The starting design was an antibody Fv that sat across a helix and the neighbouring strands of a Roadblock/LC7 domain containing protein from Trichomonas vaginalis. All structures and binding outcomes described here were computed from modelled complexes, and none was measured.

Target sequence: MSDIDAVLKNFGAQPGVIGSMVLKLNGQTVKSTFSDQETLKYAGLITEFVRKAKSSLENTLVSSPLNVIRIRSHKNEIIITPDNDYLLVVVQDASASP

Starting design: VH: EVQLVQSGAEVKKPGESLKISCKGSGYTFADYVIGWVRQMPGKGLEWMGIILPSVDGIRYSPSFQGQVTISADKSISTAYLQWSSLKASDTAMYYCARRNDKINEFDFWGQGTLVTVSS VL: DIVMTQSPDSLAVSLGERATINCKSSQSVHRDYRGYIMLAWYQQKPGQPPKLLIYWASTRYSGVPDRFSGSGSGTDFTLTISSLQAEDVAVYYCQQKDVPTVTFGQGTKVEIK

Here is the predicted structure of the unmutated complex.
Amino acid sequence: MSDIDAVLKNFGAQPGVIGSMVLKLNGQTVKSTFSDQETLKYAGLITEFVRKAKSSLENTLVSSPLNVIRIRSHKNEIIITPDNDYLLVVVQDASASP
Amino acid sequence: EVQLVQSGAEVKKPGESLKISCKGSGYTFADYVIGWVRQMPGKGLEWMGIILPSVDGIRYSPSFQGQVTISADKSISTAYLQWSSLKASDTAMYYCARRNDKINEFDFWGQGTLVTVSS
Amino acid sequence: DIVMTQSPDSLAVSLGERATINCKSSQSVHRDYRGYIMLAWYQQKPGQPPKLLIYWASTRYSGVPDRFSGSGSGTDFTLTISSLQAEDVAVYYCQQKDVPTVTFGQGTKVEIK
Repeated sequence: MSDIDAVLKNFGAQPGVIGSMVLKLNGQTVKSTFSDQETLKYAGLITEFVRKAKSSLENTLVSSPLNVIRIRSHKNEIIITPDNDYLLVVVQDASASP
Repeated sequence: EVQLVQSGAEVKKPGESLKISCKGSGYTFADYVIGWVRQMPGKGLEWMGIILPSVDGIRYSPSFQGQVTISADKSISTAYLQWSSLKASDTAMYYCARRNDKINEFDFWGQGTLVTVSS
Repeated sequence: DIVMTQSPDSLAVSLGERATINCKSSQSVHRDYRGYIMLAWYQQKPGQPPKLLIYWASTRYSGVPDRFSGSGSGTDFTLTISSLQAEDVAVYYCQQKDVPTVTFGQGTKVEIK
């Protein structure tokens, strides 16, 4: 409990971070700094995206575990870090990371 | 005008099933979170869970996980709260409420559905 | 688990006088990604559903009279009714949210002395 809260608070203090959440792979929200609506909407989309990304990597010549997904758009970057049954999701300003 | 209209009062016996409803109007129903809140006689408010109908995203309070089912039918702008087997301790007033998407608080509430479970 | 404790449990105040309700959280109340404090106050009049009074700790909801004000940060929050009116007889609830968790205080009943 407090470890996850501390991690999310730490990320919120970093420059450029817009928000973060911790999800389970089954779509459950463990914690989120976003609204209920944003969290419920994106939890399903992110877990589905991760599932497809893992499947795609298994179908390559070099089968290796998914370590991180970085999605960079014009304004924002979404960083998804899987850890066993959990996903750490950080949304940040695109200028915050090279 | 945003309105949430709930189904009428229910008198049930222990072990019976029940599904109560909350119909939203005056806004785009599917785009807003609907929450359910229980108020036992003479007691305070208890959050039971929420649903975002557009993605069928549901989240239960730990106290109510496995005790009730929350669902929605977007085609008729209606959210539901359902028990498979009622207990006497389920006697309470049940409210649905819409969560404002910007302020993230319950800005509109239904009138409540009184559920009485007794032998 | 975050516990929200209101004081007093009940309060009797003369018409036109100030009513003060306190709400204490066992942990610092969450600020969302915009920095807003996820603390709200709800009013429930006898026989009626709850209704939103204050959000973001201190912002009055639309249509709420200006005699209602909210203040506080961290763990300590206050709802003030500057001049109690007859229609203010109700139970008042504070509520915190730390997505996905929602917790109400136990309520404070306000009556006319």

Numbering was sequential along each chain. Binder residues are marked VH or VL, and unmarked residues belong to the target. The VH loops covered the helical residues D36, Q37, L40 and K41, with VH R99 forming a salt bridge to D36. The VL loops followed the stretch from T29 to F34, where VL V99 and VL Y33 made backbone hydrogen bonds with S32 and T33, respectively. Each mutant was built on the running best and compared with it.

Mutant 1 combined VL H30Y, VL M38Q and VL D98G. The histidine had rested on T33, the methionine had no steady target contact, and the aspartate had formed a salt bridge with K31 while lying near the like-charged D5. Per the model, these mutations probably lowered affinity, and the starting design was kept. No reliable pose emerged, so loss of the K31 charge pair and the flexibility of glycine remained only possible causes.

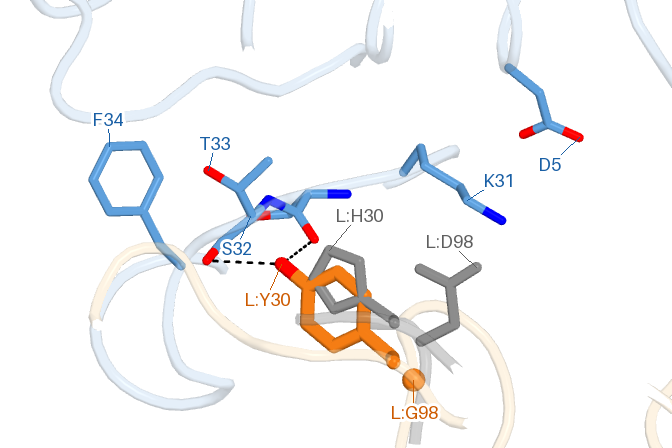
VL H30Y and VL D98G near target D5, K31 and T33, with old side chains gray, new ones orange and target residues blue. Here and below, any dashes link polar atoms that lie close in one sampled model; only those that persist from model to model count as bonds in the text.

Mutant 2 carried VH I51N and VH L52F in CDR-H2. The isoleucine had only grazed L40, whereas the leucine had packed against Q37, L40 and K41. The predicted effect was a looser hold on the target, and the pair was dropped. The complex could not be modelled with confidence. Phenylalanine may have crowded the helix, or asparagine may have unsettled the loop's hydrophobic support.

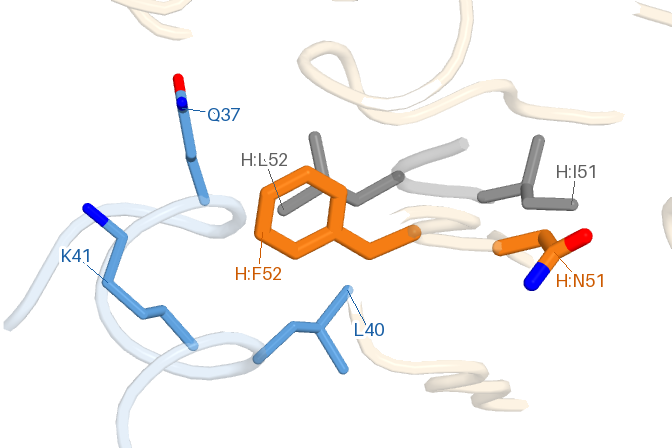
VH L52F and VH I51N beside target Q37, L40 and K41.

Mutant 3 paired VH I58T, at a position that had brushed L40, with VL M38Q, at one lacking steady contact. The model indicated improved binding, making this the running best. Neither new residue engaged the target more closely. Elsewhere, VH R59 gained a salt bridge to D36 and VL P100 met V30 and K31, while VL Y33 lost its backbone bond to T33 and its contact with F34, and VL V99 left T39. The benefit therefore seemed indirect and could not be assigned to either mutation.

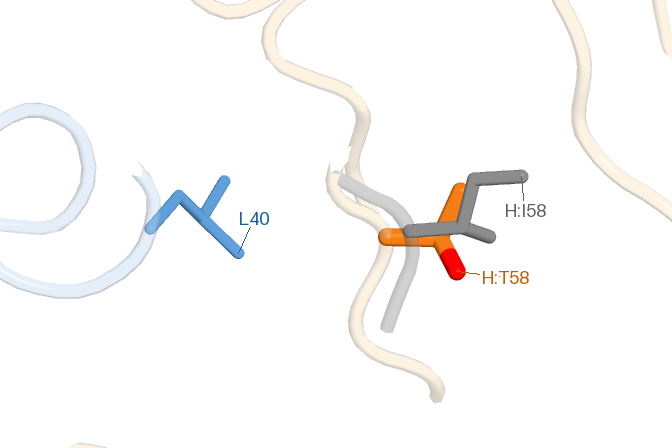
VH I58T beside target L40.

Mutant 4 introduced VH I50M, VH R99H and VL V99W. The isoleucine had packed against D36 and L40, the arginine had paired with D36, and the valine had lain against S32, bonded backbone to backbone. Scoring suggested essentially unchanged binding, so the running best stood. Methionine kept the old contacts, and tryptophan spread over T29, K31, S32, D36, T39 and L40, with a backbone bond to K31. However, the D36 salt bridges from VH positions 59 and 99 disappeared, which may have offset the added packing.

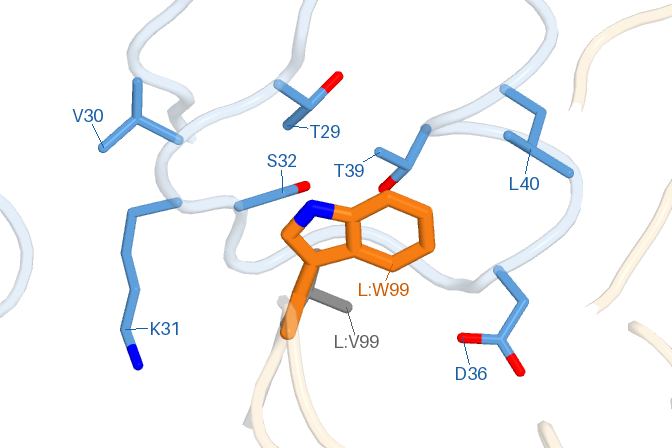
VL V99W among target T29, K31, S32, D36, T39 and L40.

Mutant 5 altered CDR-L1 with VL R31E, VL R34N and VL Y36R. None of the old residues had touched the target consistently. According to the model, affinity probably rose, and all three mutations were carried forward. The new residues also lacked steady contacts, but nearby VL Y33 now reached G12 and V17 and hydrogen-bonded to the L8 backbone, while VH R99 packed less against D36. The altered, less positive loop may have seated the tyrosine better.

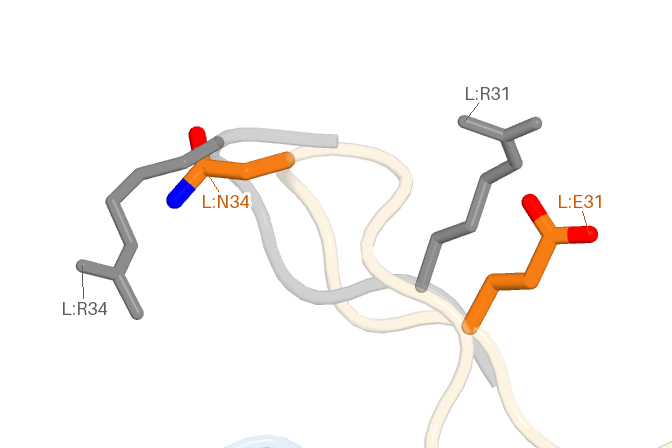
VL R31E and VL R34N, with no target residue close enough to be drawn.

Mutant 6 contained VH L52P, VL D32E and VL Y33R. The leucine had covered Q37, L40 and K41, and the aspartate had skimmed T33. The tyrosine had nestled among G12, V17, I18, G19 and T33, hydrogen-bonding to S20 and the L8 backbone. The computed hold on the target was far looser, and the mutant was discarded. Without a dependable pose the cause was uncertain, although proline could have distorted CDR-H2, and a charged arginine may have fitted poorly in the tyrosine's partly nonpolar site.

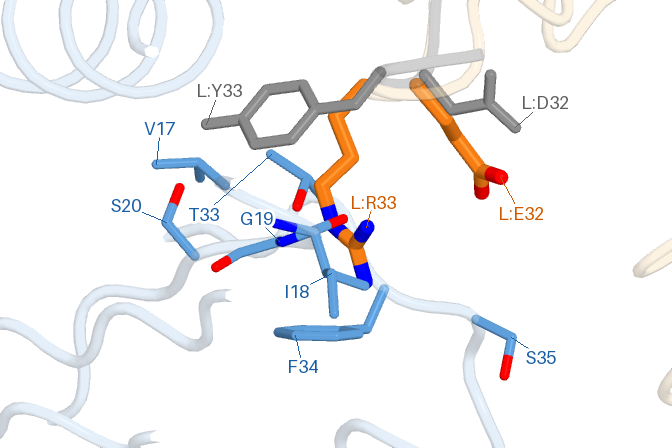
VL Y33R and VL D32E, laid onto the earlier design's pose, near target V17, I18, G19, S20 and T33.

Mutant 7 comprised VH D31T, VH I50L and VL D98N. The old residues had supplied, respectively, a backbone hydrogen bond to Q37, packing against D36 and L40, and the K31 salt bridge. The model reported largely unaltered binding, and nothing was adopted. Threonine preserved the Q37 bond, as might be expected for a main-chain interaction. Leucine touched only D36, and asparagine lay against K31 without a charge pair. New contacts, including VH R59 with L40 and VH D101 with Q37, may have compensated.

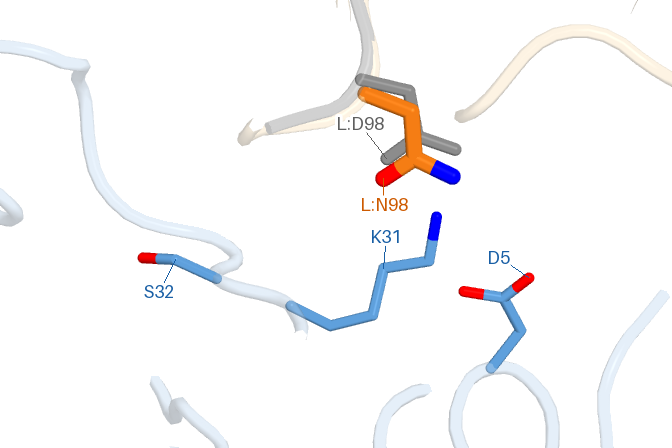
VL D98N near target D5, K31 and S32.

Mutant 8 brought together VH N104M, VL H30T and VL Y33S. The asparagine had touched S35 and hydrogen-bonded to the D36 backbone, the histidine had leaned on T33, and the tyrosine had filled its site around I18 and S20. Scoring suggested far poorer binding, leaving the running best in place. The binder could not be placed reliably. Methionine lacks asparagine's hydrogen-bonding amide, and the smaller VL side chains may have fallen short of the target.

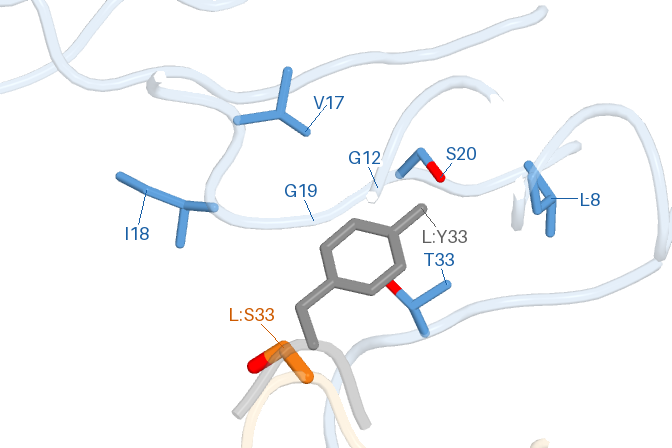
VL Y33S with target L8, G12, V17, I18, G19, S20 and T33.

Mutant 9 joined VH R99Q in CDR-H3 to VL Y61A in CDR-L2. The arginine had formed a salt bridge with D36, and the tyrosine had made no lasting target contact. Per the model, the pair probably boosted affinity, and it entered the running best. Glutamine packed against D36 and hydrogen-bonded to it, alanine made no steady contact, and VL K97 gained packing and a salt bridge with D36. With VH R59 already serving that carboxylate, a neutral donor may have eased the crowding of positive charges and admitted the lysine, although the two mutations were not tested separately.

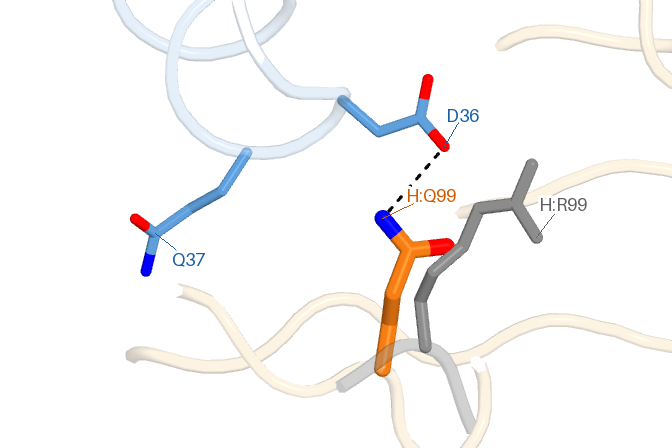
VH R99Q beside target D36 and Q37.

Mutant 10 carried VH V33L, VH D101F and VL P100I. The valine had sat against D36 and Q37, the aspartate had grazed S35 and Q37, and the proline had lightly touched T29, V30 and K31. The predicted result was a much looser hold, and the set was rejected. No trustworthy pose was available to explain it. Added bulk against the helix and loss of proline's restraint on CDR-L3 were both plausible causes.

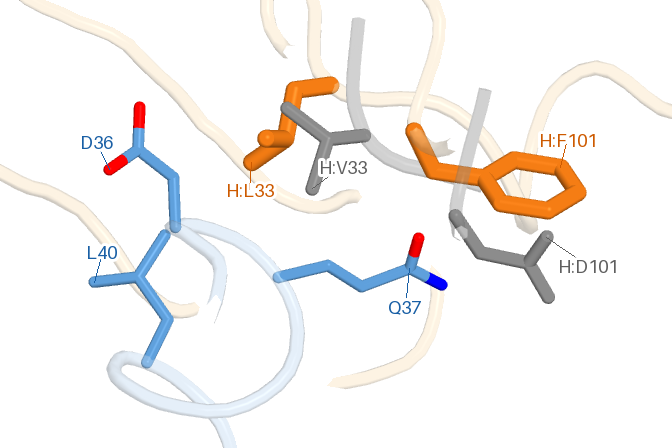
VH V33L and VH D101F near target D36, Q37 and L40.

Mutant 11 combined VH R59S with VL Y33F. The arginine had paired with D36, while the tyrosine, by now also touching F11, had hydrogen-bonded to S20 and the L8 backbone. The model indicated impaired binding, so neither mutation was kept. Serine merely brushed L40, phenylalanine scarcely reached I18 and T33, and VL H30 lost its contact with T33. The tyrosine hydroxyl thus appeared to anchor its ring, though the missing D36 salt bridge could also have contributed.

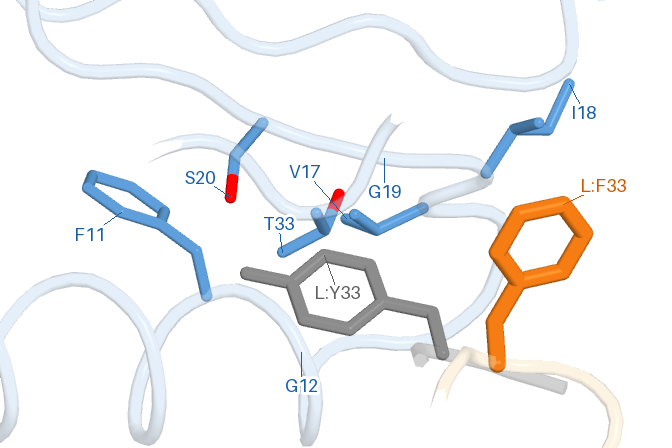
VL Y33F with target F11, G12, V17, I18, G19, S20 and T33.

Mutant 12 introduced VH G57L, VH D101T and VL V99S. The glycine had been in marginal contact with L40, as had the aspartate with S35 and Q37, and the valine had held S32 by packing and a backbone bond. Scoring suggested about the same binding, and the running best was retained. Leucine reached L40 and A43, threonine packed against Q37, and serine stayed on S32 without the backbone bond. Gains along the helix may have balanced the loss at the strand.

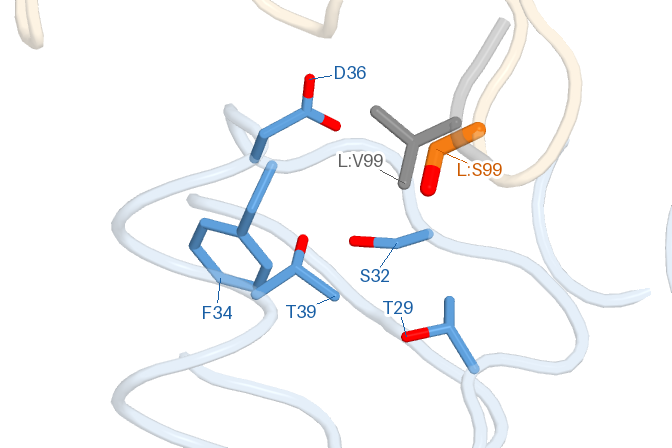
VL V99S near target T29, S32, F34, D36 and T39.

Mutant 13 changed CDR-L3 through VL D98S and VL P100R. The aspartate had paired with K31, and the proline had skimmed T29 through K31. In the model, affinity probably fell, and the mutations were set aside. Serine hardly touched S32, while arginine formed a salt bridge with D5 but pressed against the positive K31. VH R59 also lost its bridge to D36, and VL Y33 its bond to L8. Exchanging attraction for repulsion at K31 plausibly helped outweigh the new pairing.

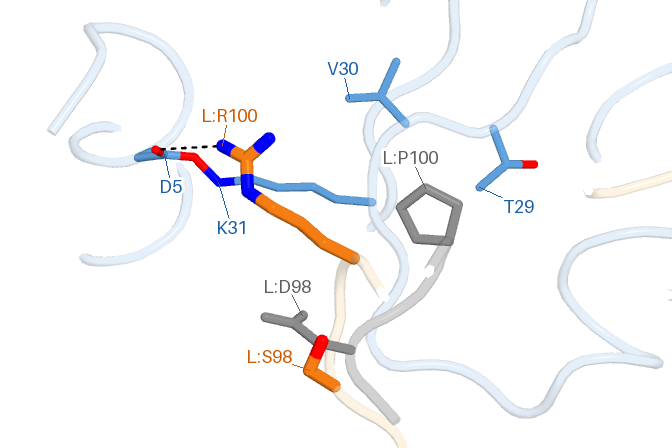
VL P100R and VL D98S near target D5, T29, V30 and K31.

Mutant 14 restored two starting residues with VH T58I and VH Q99R. The threonine had grazed L40, and the glutamine had packed against and hydrogen-bonded to D36. The modelled hold became looser, so threonine and glutamine stayed. Isoleucine still only grazed L40. Arginine regained its salt bridge, but VL K97 lost D36 and VL H30 lost T33. This fitted the idea that arginine competed with the lysine, without excluding a role for VH position 58.

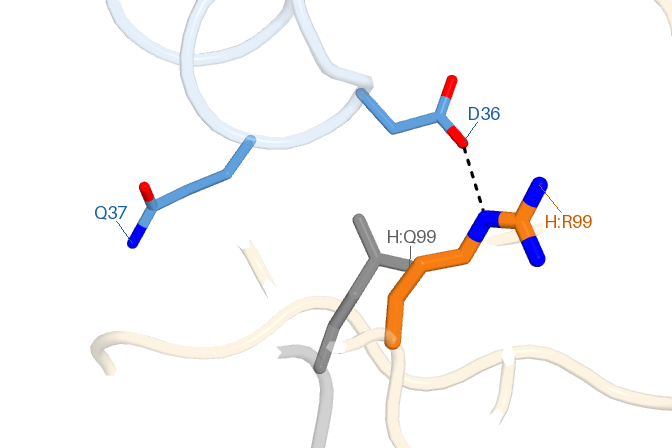
VH Q99R beside target D36 and Q37.

Mutant 15 paired VH I50L with VL Y33V. The isoleucine had contacted D36 and L40, and the tyrosine had occupied its broad, hydrogen-bonded site around I18. The model predicted impaired binding, and the running best was unchanged. Leucine retained only D36 and valine only I18, while VH V33 and VL K97 packed less against D36. Because VH I50L had been tolerated within mutant 7, the short, nonpolar valine was the likelier cause.

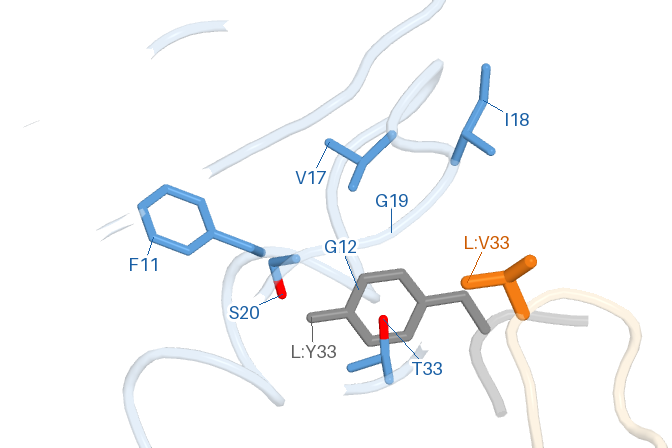
VL Y33V with target F11, G12, V17, I18, G19, S20 and T33.

Mutant 16 combined VH D31H with VL Y33N. The aspartate had bonded to Q37 through its backbone, and the tyrosine had bonded to L8 and S20 while packing around I18. Scoring suggested roughly unchanged binding, and the pair was not adopted. Histidine kept the Q37 bond. Asparagine packed against I18 and T33 and hydrogen-bonded to T33 and the I18 backbone, apparently making up for the lost ring with polar contacts of its own.

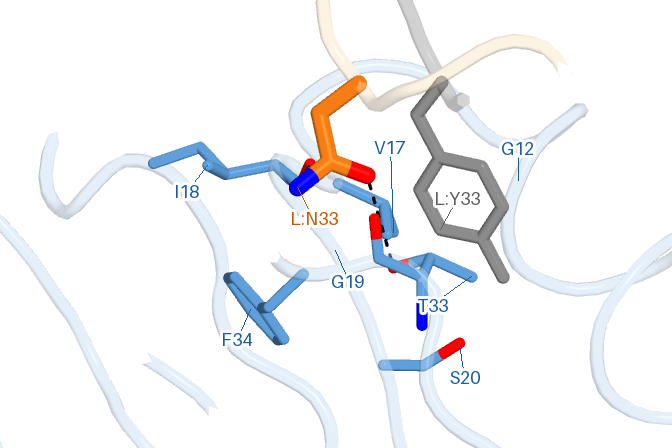
VL Y33N with target G12, V17, I18, G19, S20, T33 and F34.

The best design overall was mutant 9, which carried VH I58T, VH R99Q, VL R31E, VL R34N, VL Y36R, VL M38Q and VL Y61A. It was predicted to bind far better than the starting design, and its interface was modelled with moderate confidence.

Final design: VH: EVQLVQSGAEVKKPGESLKISCKGSGYTFADYVIGWVRQMPGKGLEWMGIILPSVDGTRYSPSFQGQVTISADKSISTAYLQWSSLKASDTAMYYCARQNDKINEFDFWGQGTLVTVSS VL: DIVMTQSPDSLAVSLGERATINCKSSQSVHEDYNGRIQLAWYQQKPGQPPKLLIYWASTRASGVPDRFSGSGSGTDFTLTISSLQAEDVAVYYCQQKDVPTVTFGQGTKVEIK

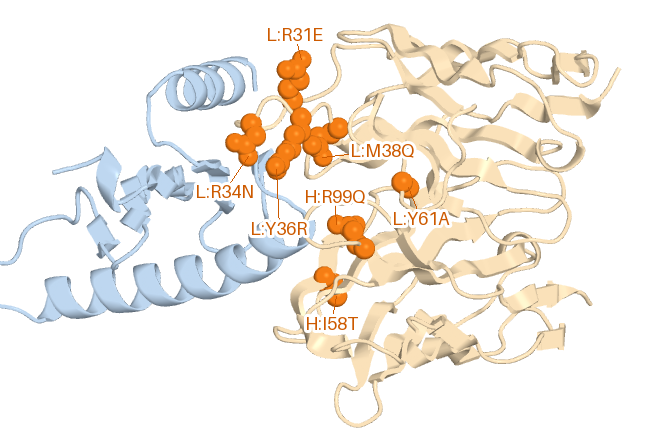
The whole final complex, with the target pale blue, the binder pale orange and side chains that differ from the start as orange spheres.

Taken together, the predictions favored surrounding target D36 with both charged and neutral partners: salt bridges from VH R59 and VL K97, and hydrogen bonds from the amides VH Q99 and VH N104. Moderately sized aliphatic residues at VH V33, VH I50 and VH L52 covered the helix, while VH position 31, which bonded through its backbone, tolerated different side chains. Along the strand and adjoining loop, VL D98 paired with K31, VL V99 bonded to S32 and VL H30 rested on T33. VL position 33 appeared to need a side chain that could both pack and reach hydrogen-bond partners near I18, as tyrosine and asparagine did.

The predictions disfavored mutants with phenylalanine, valine, serine or arginine at VL position 33, positive charge beside K31, or arginine restored at VH position 99. They also disfavored those with phenylalanine or proline at VH position 52, or added bulk at VH positions 33 and 101, although each of these lessons came from combined mutations. Extra packing did not by itself ensure better predicted binding. The favored designs instead showed improved contacts around D36 or VL Y33, often after mutations at positions that scarcely touched the target.